The target was a DUF1367 family protein from Pseudomonadota.

Target sequence: MATAFLVKAHGSGYLMPDDESSIEVIEKIKAGSVVKAEITQPRNWKFHKKFFALVNVAFEAWDMPGVEYKGMQVNKNRDRFRKDLIILAGYGHPVVNLRGEVRYEAKSISFGSMDELEFEELYSRVVDVVLAKVLMHYSRSDLDEQVNRVLSFV

Starting binder: MEEELLKIAKKIVNEVPEEDLTIALMAGIFELLESTGKDYSYDDFEKIYDFAKEKMEEFLKEKKQ

Computed backbone of the complex, before any changes:
Amino acid sequence: MATAFLVKAHGSGYLMPDDESSIEVIEKIKAGSVVKAEITQPRNWKFHKKFFALVNVAFEAWDMPGVEYKGMQVNKNRDRFRKDLIILAGYGHPVVNLRGEVRYEAKSISFGSMDELEFEELYSRVVDVVLAKVLMHYSRSDLDEQVNRVLSFV
Amino acid sequence: MEEELLKIAKKIVNEVPEEDLTIALMAGIFELLESTGKDYSYDDFEKIYDFAKEKMEEFLKEKKQ
Repeated sequence: MATAFLVKAHGSGYLMPDDESSIEVIEKIKAGSVVKAEITQPRNWKFHKKFFALVNVAFEAWDMPGVEYKGMQVNKNRDRFRKDLIILAGYGHPVVNLRGEVRYEAKSISFGSMDELEFEELYSRVVDVVLAKVLMHYSRSDLDEQVNRVLSFV
Repeated sequence: MEEELLKIAKKIVNEVPEEDLTIALMAGIFELLESTGKDYSYDDFEKIYDFAKEKMEEFLKEKKQ
């Protein structure tokens, strides 16, 4: 298994090695051979920023009433909130604990390995959940505007 | 990292209208993390934001006293 960093040439559908070690990897491939490659974008700040902005707008607006459970105060938790949105959007799987209790866990999301179509589907489904469960008085346009204000803020 | 976050939070409290504080903080954190060139996980992103927000709210409370 070899790792190469590739750059997409401007105005083309070609990927080219980005540095000398990546050139060496490609040079070892026999001419005319077929290879299987898994391609990720190791740094996709666009998806990270957009998803974080959406979840944060929703989290900050979520007015969870104070809750006590077995004498303990229960507070908002950002990580749990995000995972619950992902589960409700259909990106969860069932797990069972040692007591036989079934719970859903959120699918692990890797924005670096996600293409634009996969991200837009995830994002759109999470928006639907936010509008249905958290910001029920917002239109889709209202929520989109709030996210865009974050992304374009100067 | 903590020092840069404190500077951002304090600058925002002093310069940004109250209704835009959260938006400005998110944008400032995005800019800071992009400038480092480091690959932050989503969990790291959330922790950094929460720390900065806590400090921003502390500065805001002090300013209003």

All structures, and the effect of every swap, were predicted by computer rather than measured.

## Round 1

K38N and Y40F, both in a binder loop, ranked worse than the starting design, which remained the incumbent, or best design so far. Tyr40 had rested against the target's Trp45, whereas phenylalanine only grazed it, as did both side chains at position 38. The binder's Tyr42 and Glu46 also lost some packing, so the cost may have extended beyond the loop.

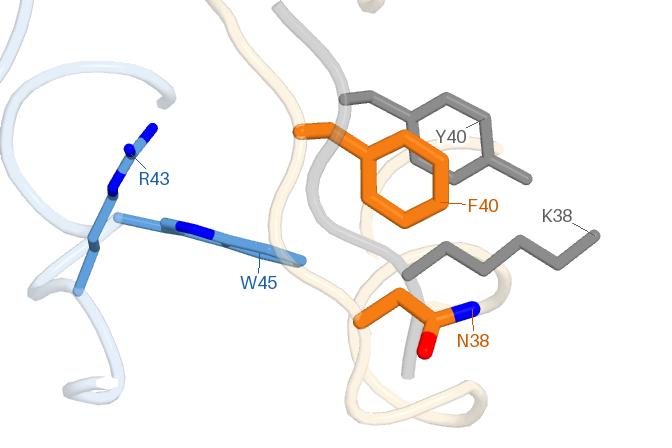
Y40F and K38N beside the target's Arg43 and Trp45, with old side chains gray, new ones orange and target residues blue. The close-ups each come from a single predicted structure, whose polar contacts are dashed; the text follows the consensus of the predictions, so the two can differ.

## Round 2

I23V, G37P and D50E were together predicted to be harmful. In helix 2, the smaller Val23 still met the target's Arg149, Val150 and Phe153. In helix 3, Glu50 kept the salt bridge to the target's Arg78, while loop position 37 made no lasting contact. These similar contacts left the decline unexplained.

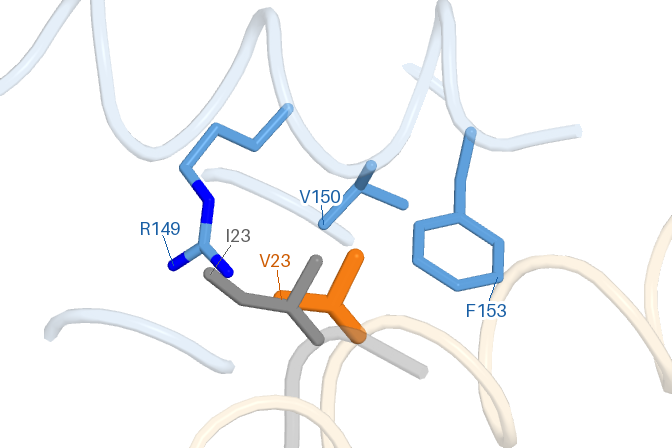
I23V with the target's Arg149, Val150 and Phe153.

## Round 3

The combination of E34I, E46I and D50F ranked far worse and could not be placed reliably on the target. The three acids had formed salt bridges with the target's Lys49, Arg82 and Arg78, respectively. Hydrophobic replacements probably left those charges without partners.

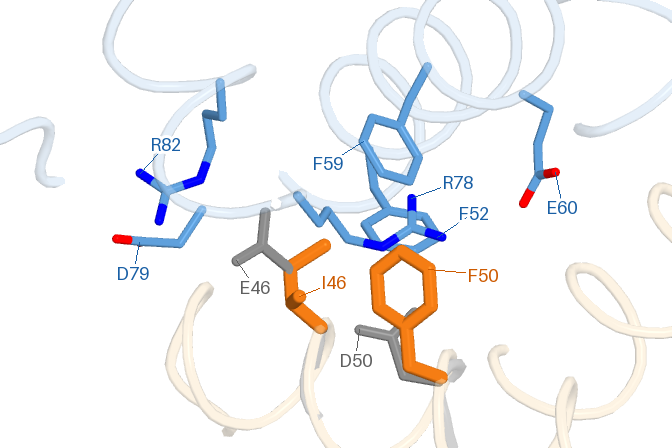
E46I and D50F, overlaid on the earlier pose, near the target's Arg78, Asp79 and Arg82.

## Round 4

A24V with K38G was predicted to be very harmful, leaving the binding mode uncertain. Ala24 had lain against the target's Phe153, where a branched valine might be crowded. Glycine could also have loosened the loop beside the target's Trp45.

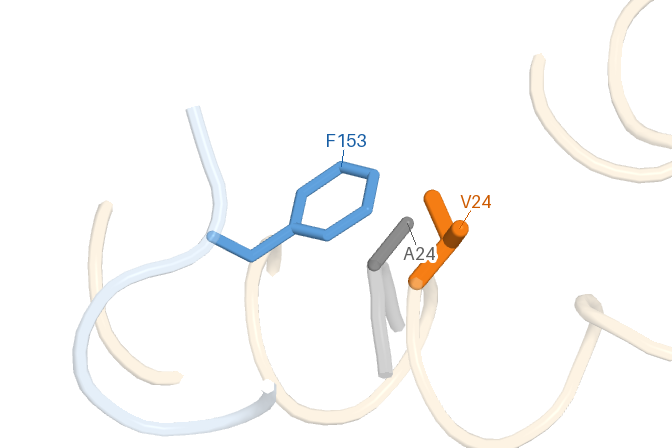
A24V beside the target's Phe153.

## Round 5

M26Q, F30W and E46Q ranked better, and all three entered the incumbent. Gln26 retained methionine's contacts with the target's Phe52, Asn56 and Val150. The larger Trp30 left the target's Phe52 but spread across Trp45, His48 and Lys49. Gln46 exchanged a salt bridge to the target's Arg82 for hydrogen bonds to both Arg82 and Asp79, removing a clash of charges with the latter. Broader aromatic packing or reduced repulsion could have contributed, but no swap was tested alone.

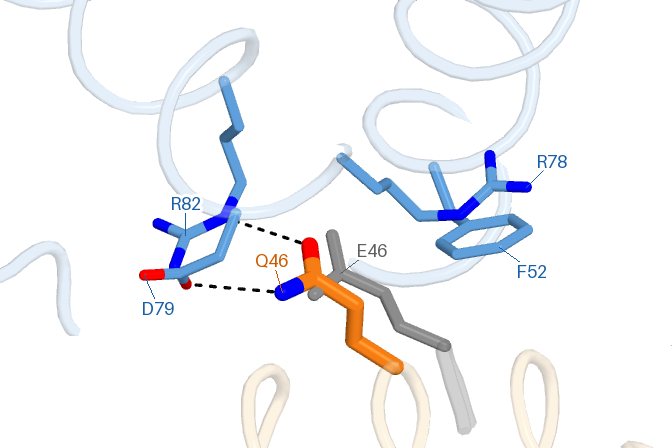
E46Q among the target's Phe52, Arg78, Asp79 and Arg82.

## Round 6

With E34D and K38R, the design ranked far worse and had no dependable placement. Glu34 had lain along the target's Trp45 and paired with Lys49. Aspartate keeps the charge but is one carbon shorter and less suited to a helix, so it may have failed to reach. A contribution from Arg38 could not be excluded.

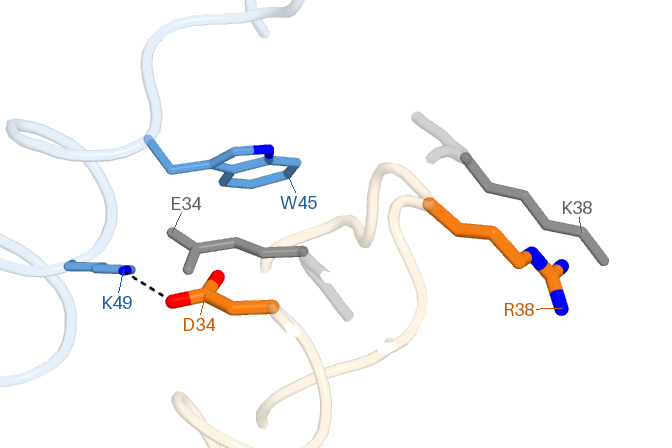
E34D and K38R near the target's Trp45 and Lys49.

## Round 7

I12V and T22S were predicted to be helpful and were carried forward. Position 12, in helix 1, stayed off the interface. Thr22 had only brushed the target's Asn56 and Glu60, whereas Ser22 hydrogen-bonded to Asn56, perhaps because its hydroxyl could turn more freely. The binder's Tyr49 lost its own bond to Asn56, so the contacts explained the gain only partly.

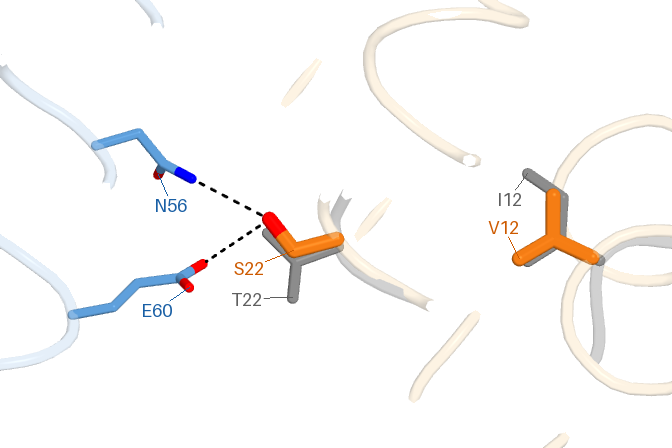
T22S and I12V, with the target's Asn56 and Glu60.

## Round 8

Y40H plus Q46K ranked far worse, yielding no trustworthy complex. Gln46 had bonded to the target's Asp79 and Arg82, and a lysine there would bring positive charge close to both Arg78 and Arg82. That repulsion was a plausible cause, although replacing Tyr40 also put its packing against the target's Trp45 at risk.

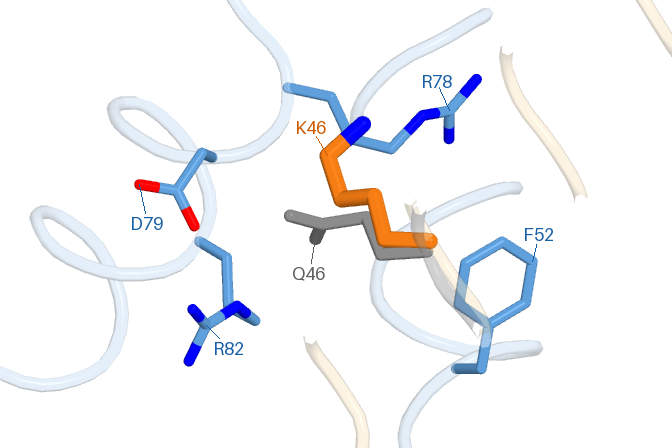
Q46K, overlaid on the earlier pose, near the target's Arg78, Asp79 and Arg82.

## Round 9

The swaps E31K, Y40F and Q46E ranked better and formed the new incumbent. Glu46 recovered its salt bridge to the target's Arg82, despite nearby Asp79. Lys31 just reached the target's Val154, Phe40 lightly touched Arg43 and Trp45, and the binder's Tyr42 gained a hydrogen bond to the backbone of Phe52. Y40F had failed in different company, and Q46E reversed part of an earlier gain, showing why a group's result cannot be assigned to each member.

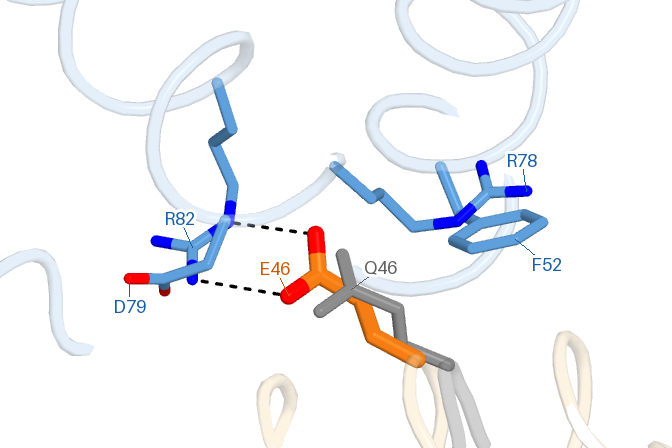
Q46E among the target's Phe52, Arg78, Asp79 and Arg82.

## Round 10

L21H, A27S and D43F were predicted to be very harmful. His21 stayed clear of the target, and Ser27 added a hydrogen bond to the backbone of the target's Phe153. Where Asp43 had paired with the target's Arg82, Phe43 lay against Trp45. The binder's Tyr42 lost its hold on the target's Phe51 and Phe52, which may have outweighed the new contacts.

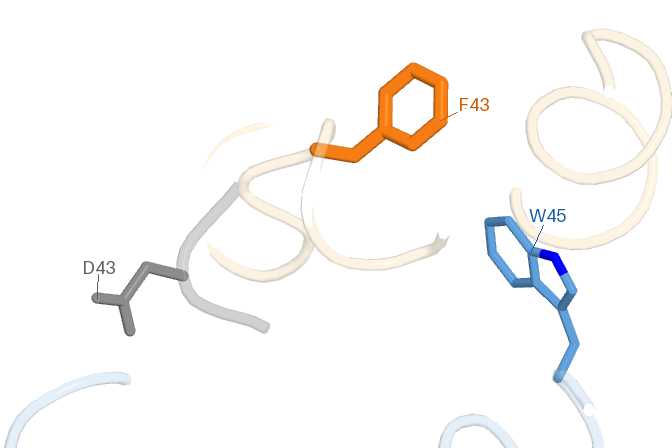
D43F by the target's Trp45, with the old binder overlaid on the new pose.

## Round 11

A27S, D43F and K64R ranked far worse. Arg64 made no lasting contact, while Ser27 and Phe43 again met the target's Phe153 and Trp45. The binder shifted, with Gln26, Trp30 and Tyr42 leaving the target's Phe52, His48 and Phe51, respectively, which suggested a poorer overall fit.

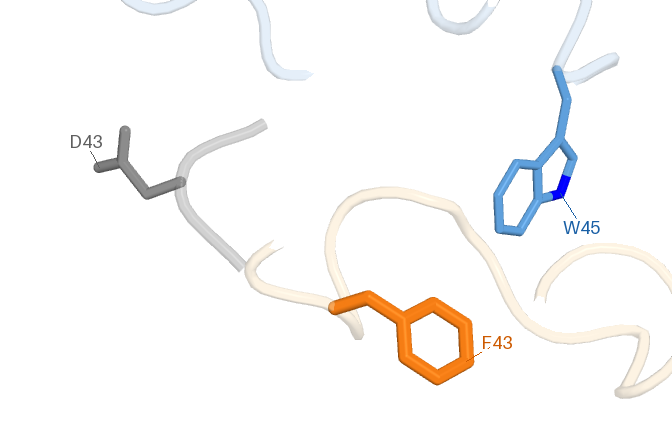
D43F and the target's Trp45, with the old binder superposed on the new pose.

## Round 12

For A24M, Q26W and G37K, the prediction was severe harm and no settled binding mode. Ala24 had fitted against the target's Phe153, and Gln26 against Phe52 and Val150, so larger residues may have overfilled this face of helix 2. Lys37 also replaced a flexible loop glycine near the target's Thr40.

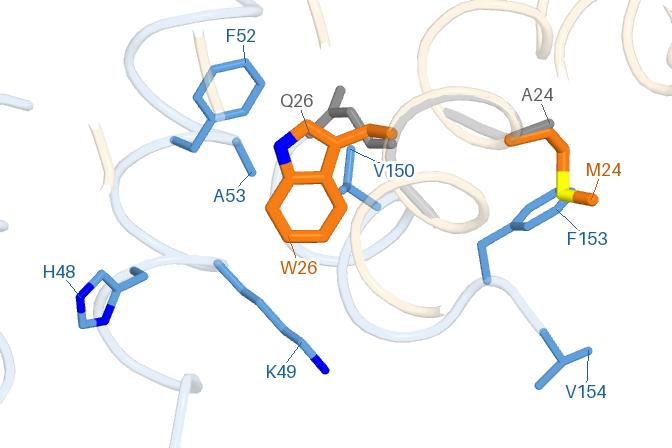
Q26W and A24M, overlaid on the earlier pose, near the target's Phe52, Val150 and Phe153.

## Round 13

A27S and D43F by themselves ranked far worse, so neither L21H nor K64R was needed for the decline. Ser27 again bonded to the backbone of the target's Phe153, and Phe43 moved to Trp45. Once more, those gains came with the binder's Tyr42 parting from the target's Phe51.

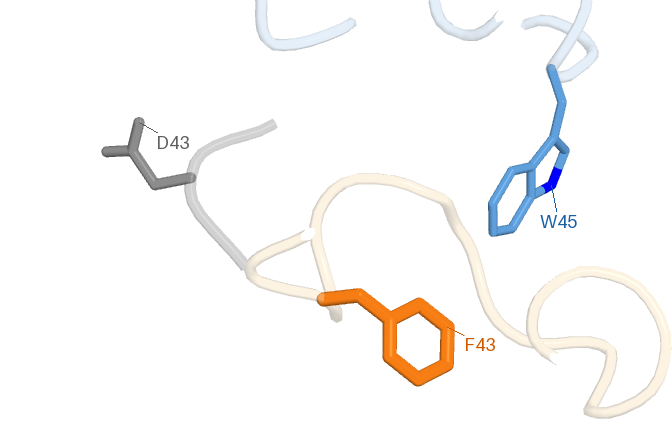
D43F next to the target's Trp45, with the old binder laid over the new pose.

## Round 14

D43F with E57L was predicted to be harmless, ranking about level, and the incumbent stayed. Leu57 lay outside the interface. Phe43 only skimmed the target's Asp79 and Arg82, perhaps offsetting the lost salt bridge by removing a repulsion. The binder's Tyr42 stayed on the target's Phe51. This cast suspicion on A27S in the earlier rounds, although E57L might have compensated here.

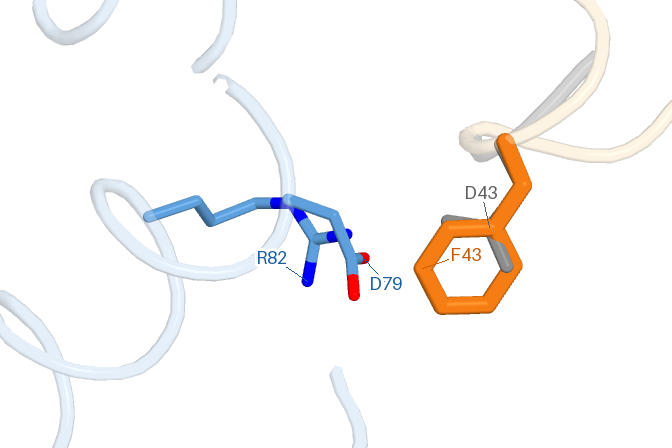
D43F near the target's Asp79 and Arg82.

## Round 15

D20W, Q26Y and F40Y ranked far worse, and no reliable complex emerged. Tryptophan removed the salt bridge from loop residue Asp20 to the target's Arg149, while Tyr26 put a bulky ring where glutamine had met the target's Phe52 and Val150. Both seemed likelier causes than Tyr40, which earlier incumbents had carried.

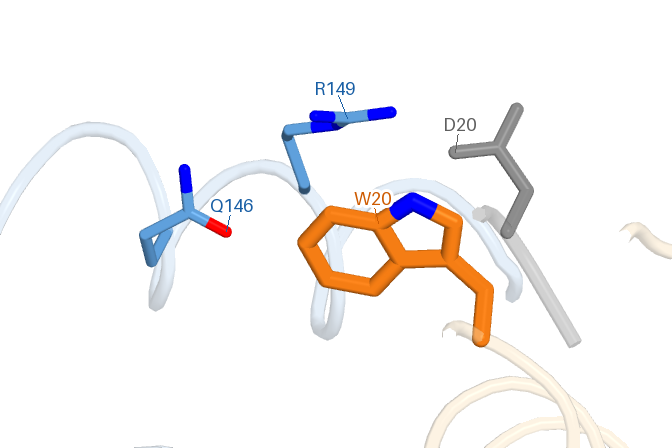
D20W beside the target's Gln146 and Arg149.

## Round 16

Combining S35Y, Y42N and D50E was predicted to be very harmful. Tyr35 only grazed the target's Phe5, and Glu50 still paired with Arg78. The main change was at the binder's position 42, where asparagine bonded to the target's His48 but gave up tyrosine's contacts with Phe51, Phe52 and Phe111. A small amide probably could not replace a ring in that aromatic cluster.

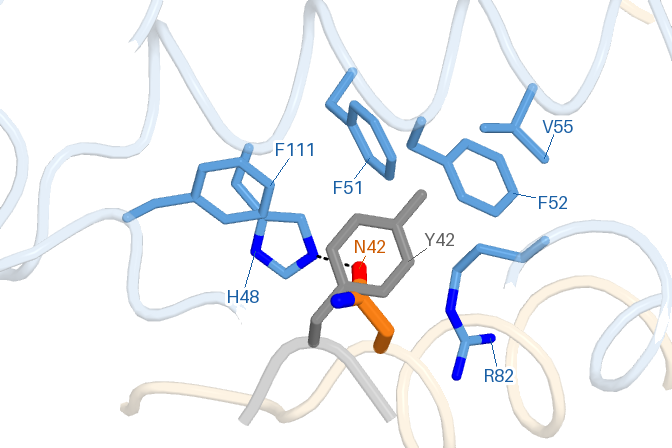
Y42N among the target's His48, Phe51, Phe52, Arg82 and Phe111.

## Round 17

L33M and D43F ranked far worse. Met33 gained packing on the target's Trp45, and Phe43 abandoned the Arg82 salt bridge for contacts with Phe52, Ile109 and Ser110. The binder shifted, and its Tyr42 again left the target's Phe51. Phe43 thus appeared tolerable only when the original seating survived, and A27S was not its only troublesome partner.

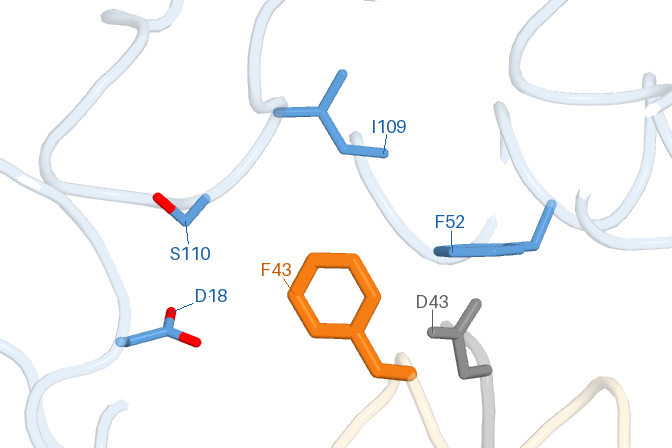
D43F near the target's Phe52, Ile109 and Ser110, with the old binder overlaid on the new pose.

## Round 18

E34W, K38Y and E46I left the design ranked far worse, without a credible placement. Glu34 and Glu46 had paired with the target's Lys49 and Arg82. As in round 3, hydrophobic side chains could not supply those bridges, and an extra ring at loop position 38 evidently did not make up for them.

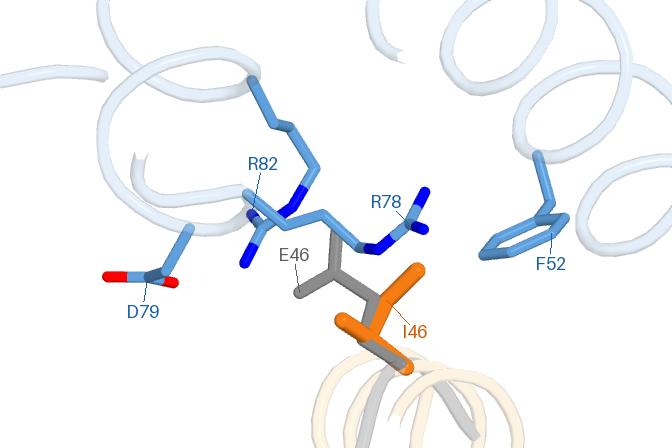
E46I, overlaid on the earlier pose, among the target's Phe52, Arg78, Asp79 and Arg82.

## Round 19

S22N, F40L and D50E were predicted to do great harm. Asn22 lost serine's hydrogen bonds to the target's Asn56 and Glu60, and the binder's Tyr49 also let go of Glu60. Leu40 made a backbone hydrogen bond to the target's Arg43, and Glu50 kept its bridge to Arg78. The weakened polar network was a plausible cause.

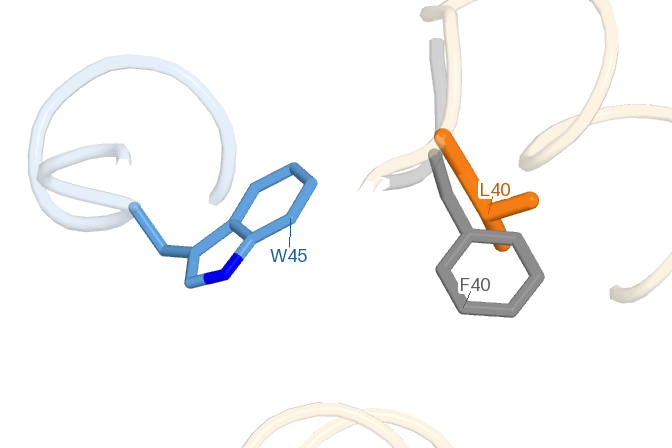
F40L near the target's Trp45.

## What the predictions favor

The best design was the incumbent from round 9, carrying I12V, T22S, M26Q, F30W, E31K and Y40F. It ranked far better than the start, with a confidently predicted interface.

Final binder: MEEELLKIAKKVVNEVPEEDLSIALQAGIWKLLESTGKDFSYDDFEKIYDFAKEKMEEFLKEKKQ

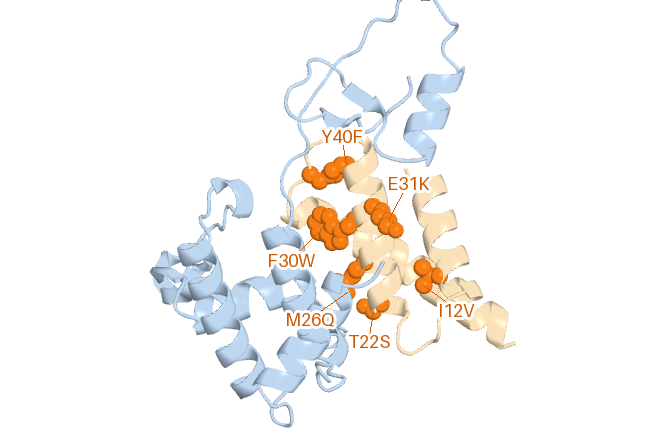
The final complex, with the target pale blue, the binder pale orange and side chains that differ from the start as orange spheres.

The predictions favored an aromatic center. The binder's Tyr42 sat among the target's Phe51, Phe52 and Phe111, the binder's Phe45 and Tyr49 also covered Phe52, and its Trp30 spanned Trp45, His48 and Lys49. Nearby, the binder's Ile23 and small Ala24 and Ala27 fitted against the target's Phe153. Position 26 suited a slender, flexible side chain such as glutamine.

Around this center, the favored design placed acids at 20, 34, 46 and 50, facing the target's Arg149, Lys49, Arg82 and Arg78, respectively. Glutamine also served at 46, and Asp43 was replaceable in one setting. The binder's Ser22 and Tyr49 supplied hydroxyls for the target's Asn56 and Glu60, and its Lys53 paired with Glu60.

The predictions disfavored combinations that enlarged positions 24 or 26, put serine at 27, removed the ring at 42, shortened Glu34, placed lysine at 46 or made several of the acids hydrophobic. Because swaps came in groups, these individual preferences remain inferences, but new contacts repeatedly failed to compensate for unseating Tyr42.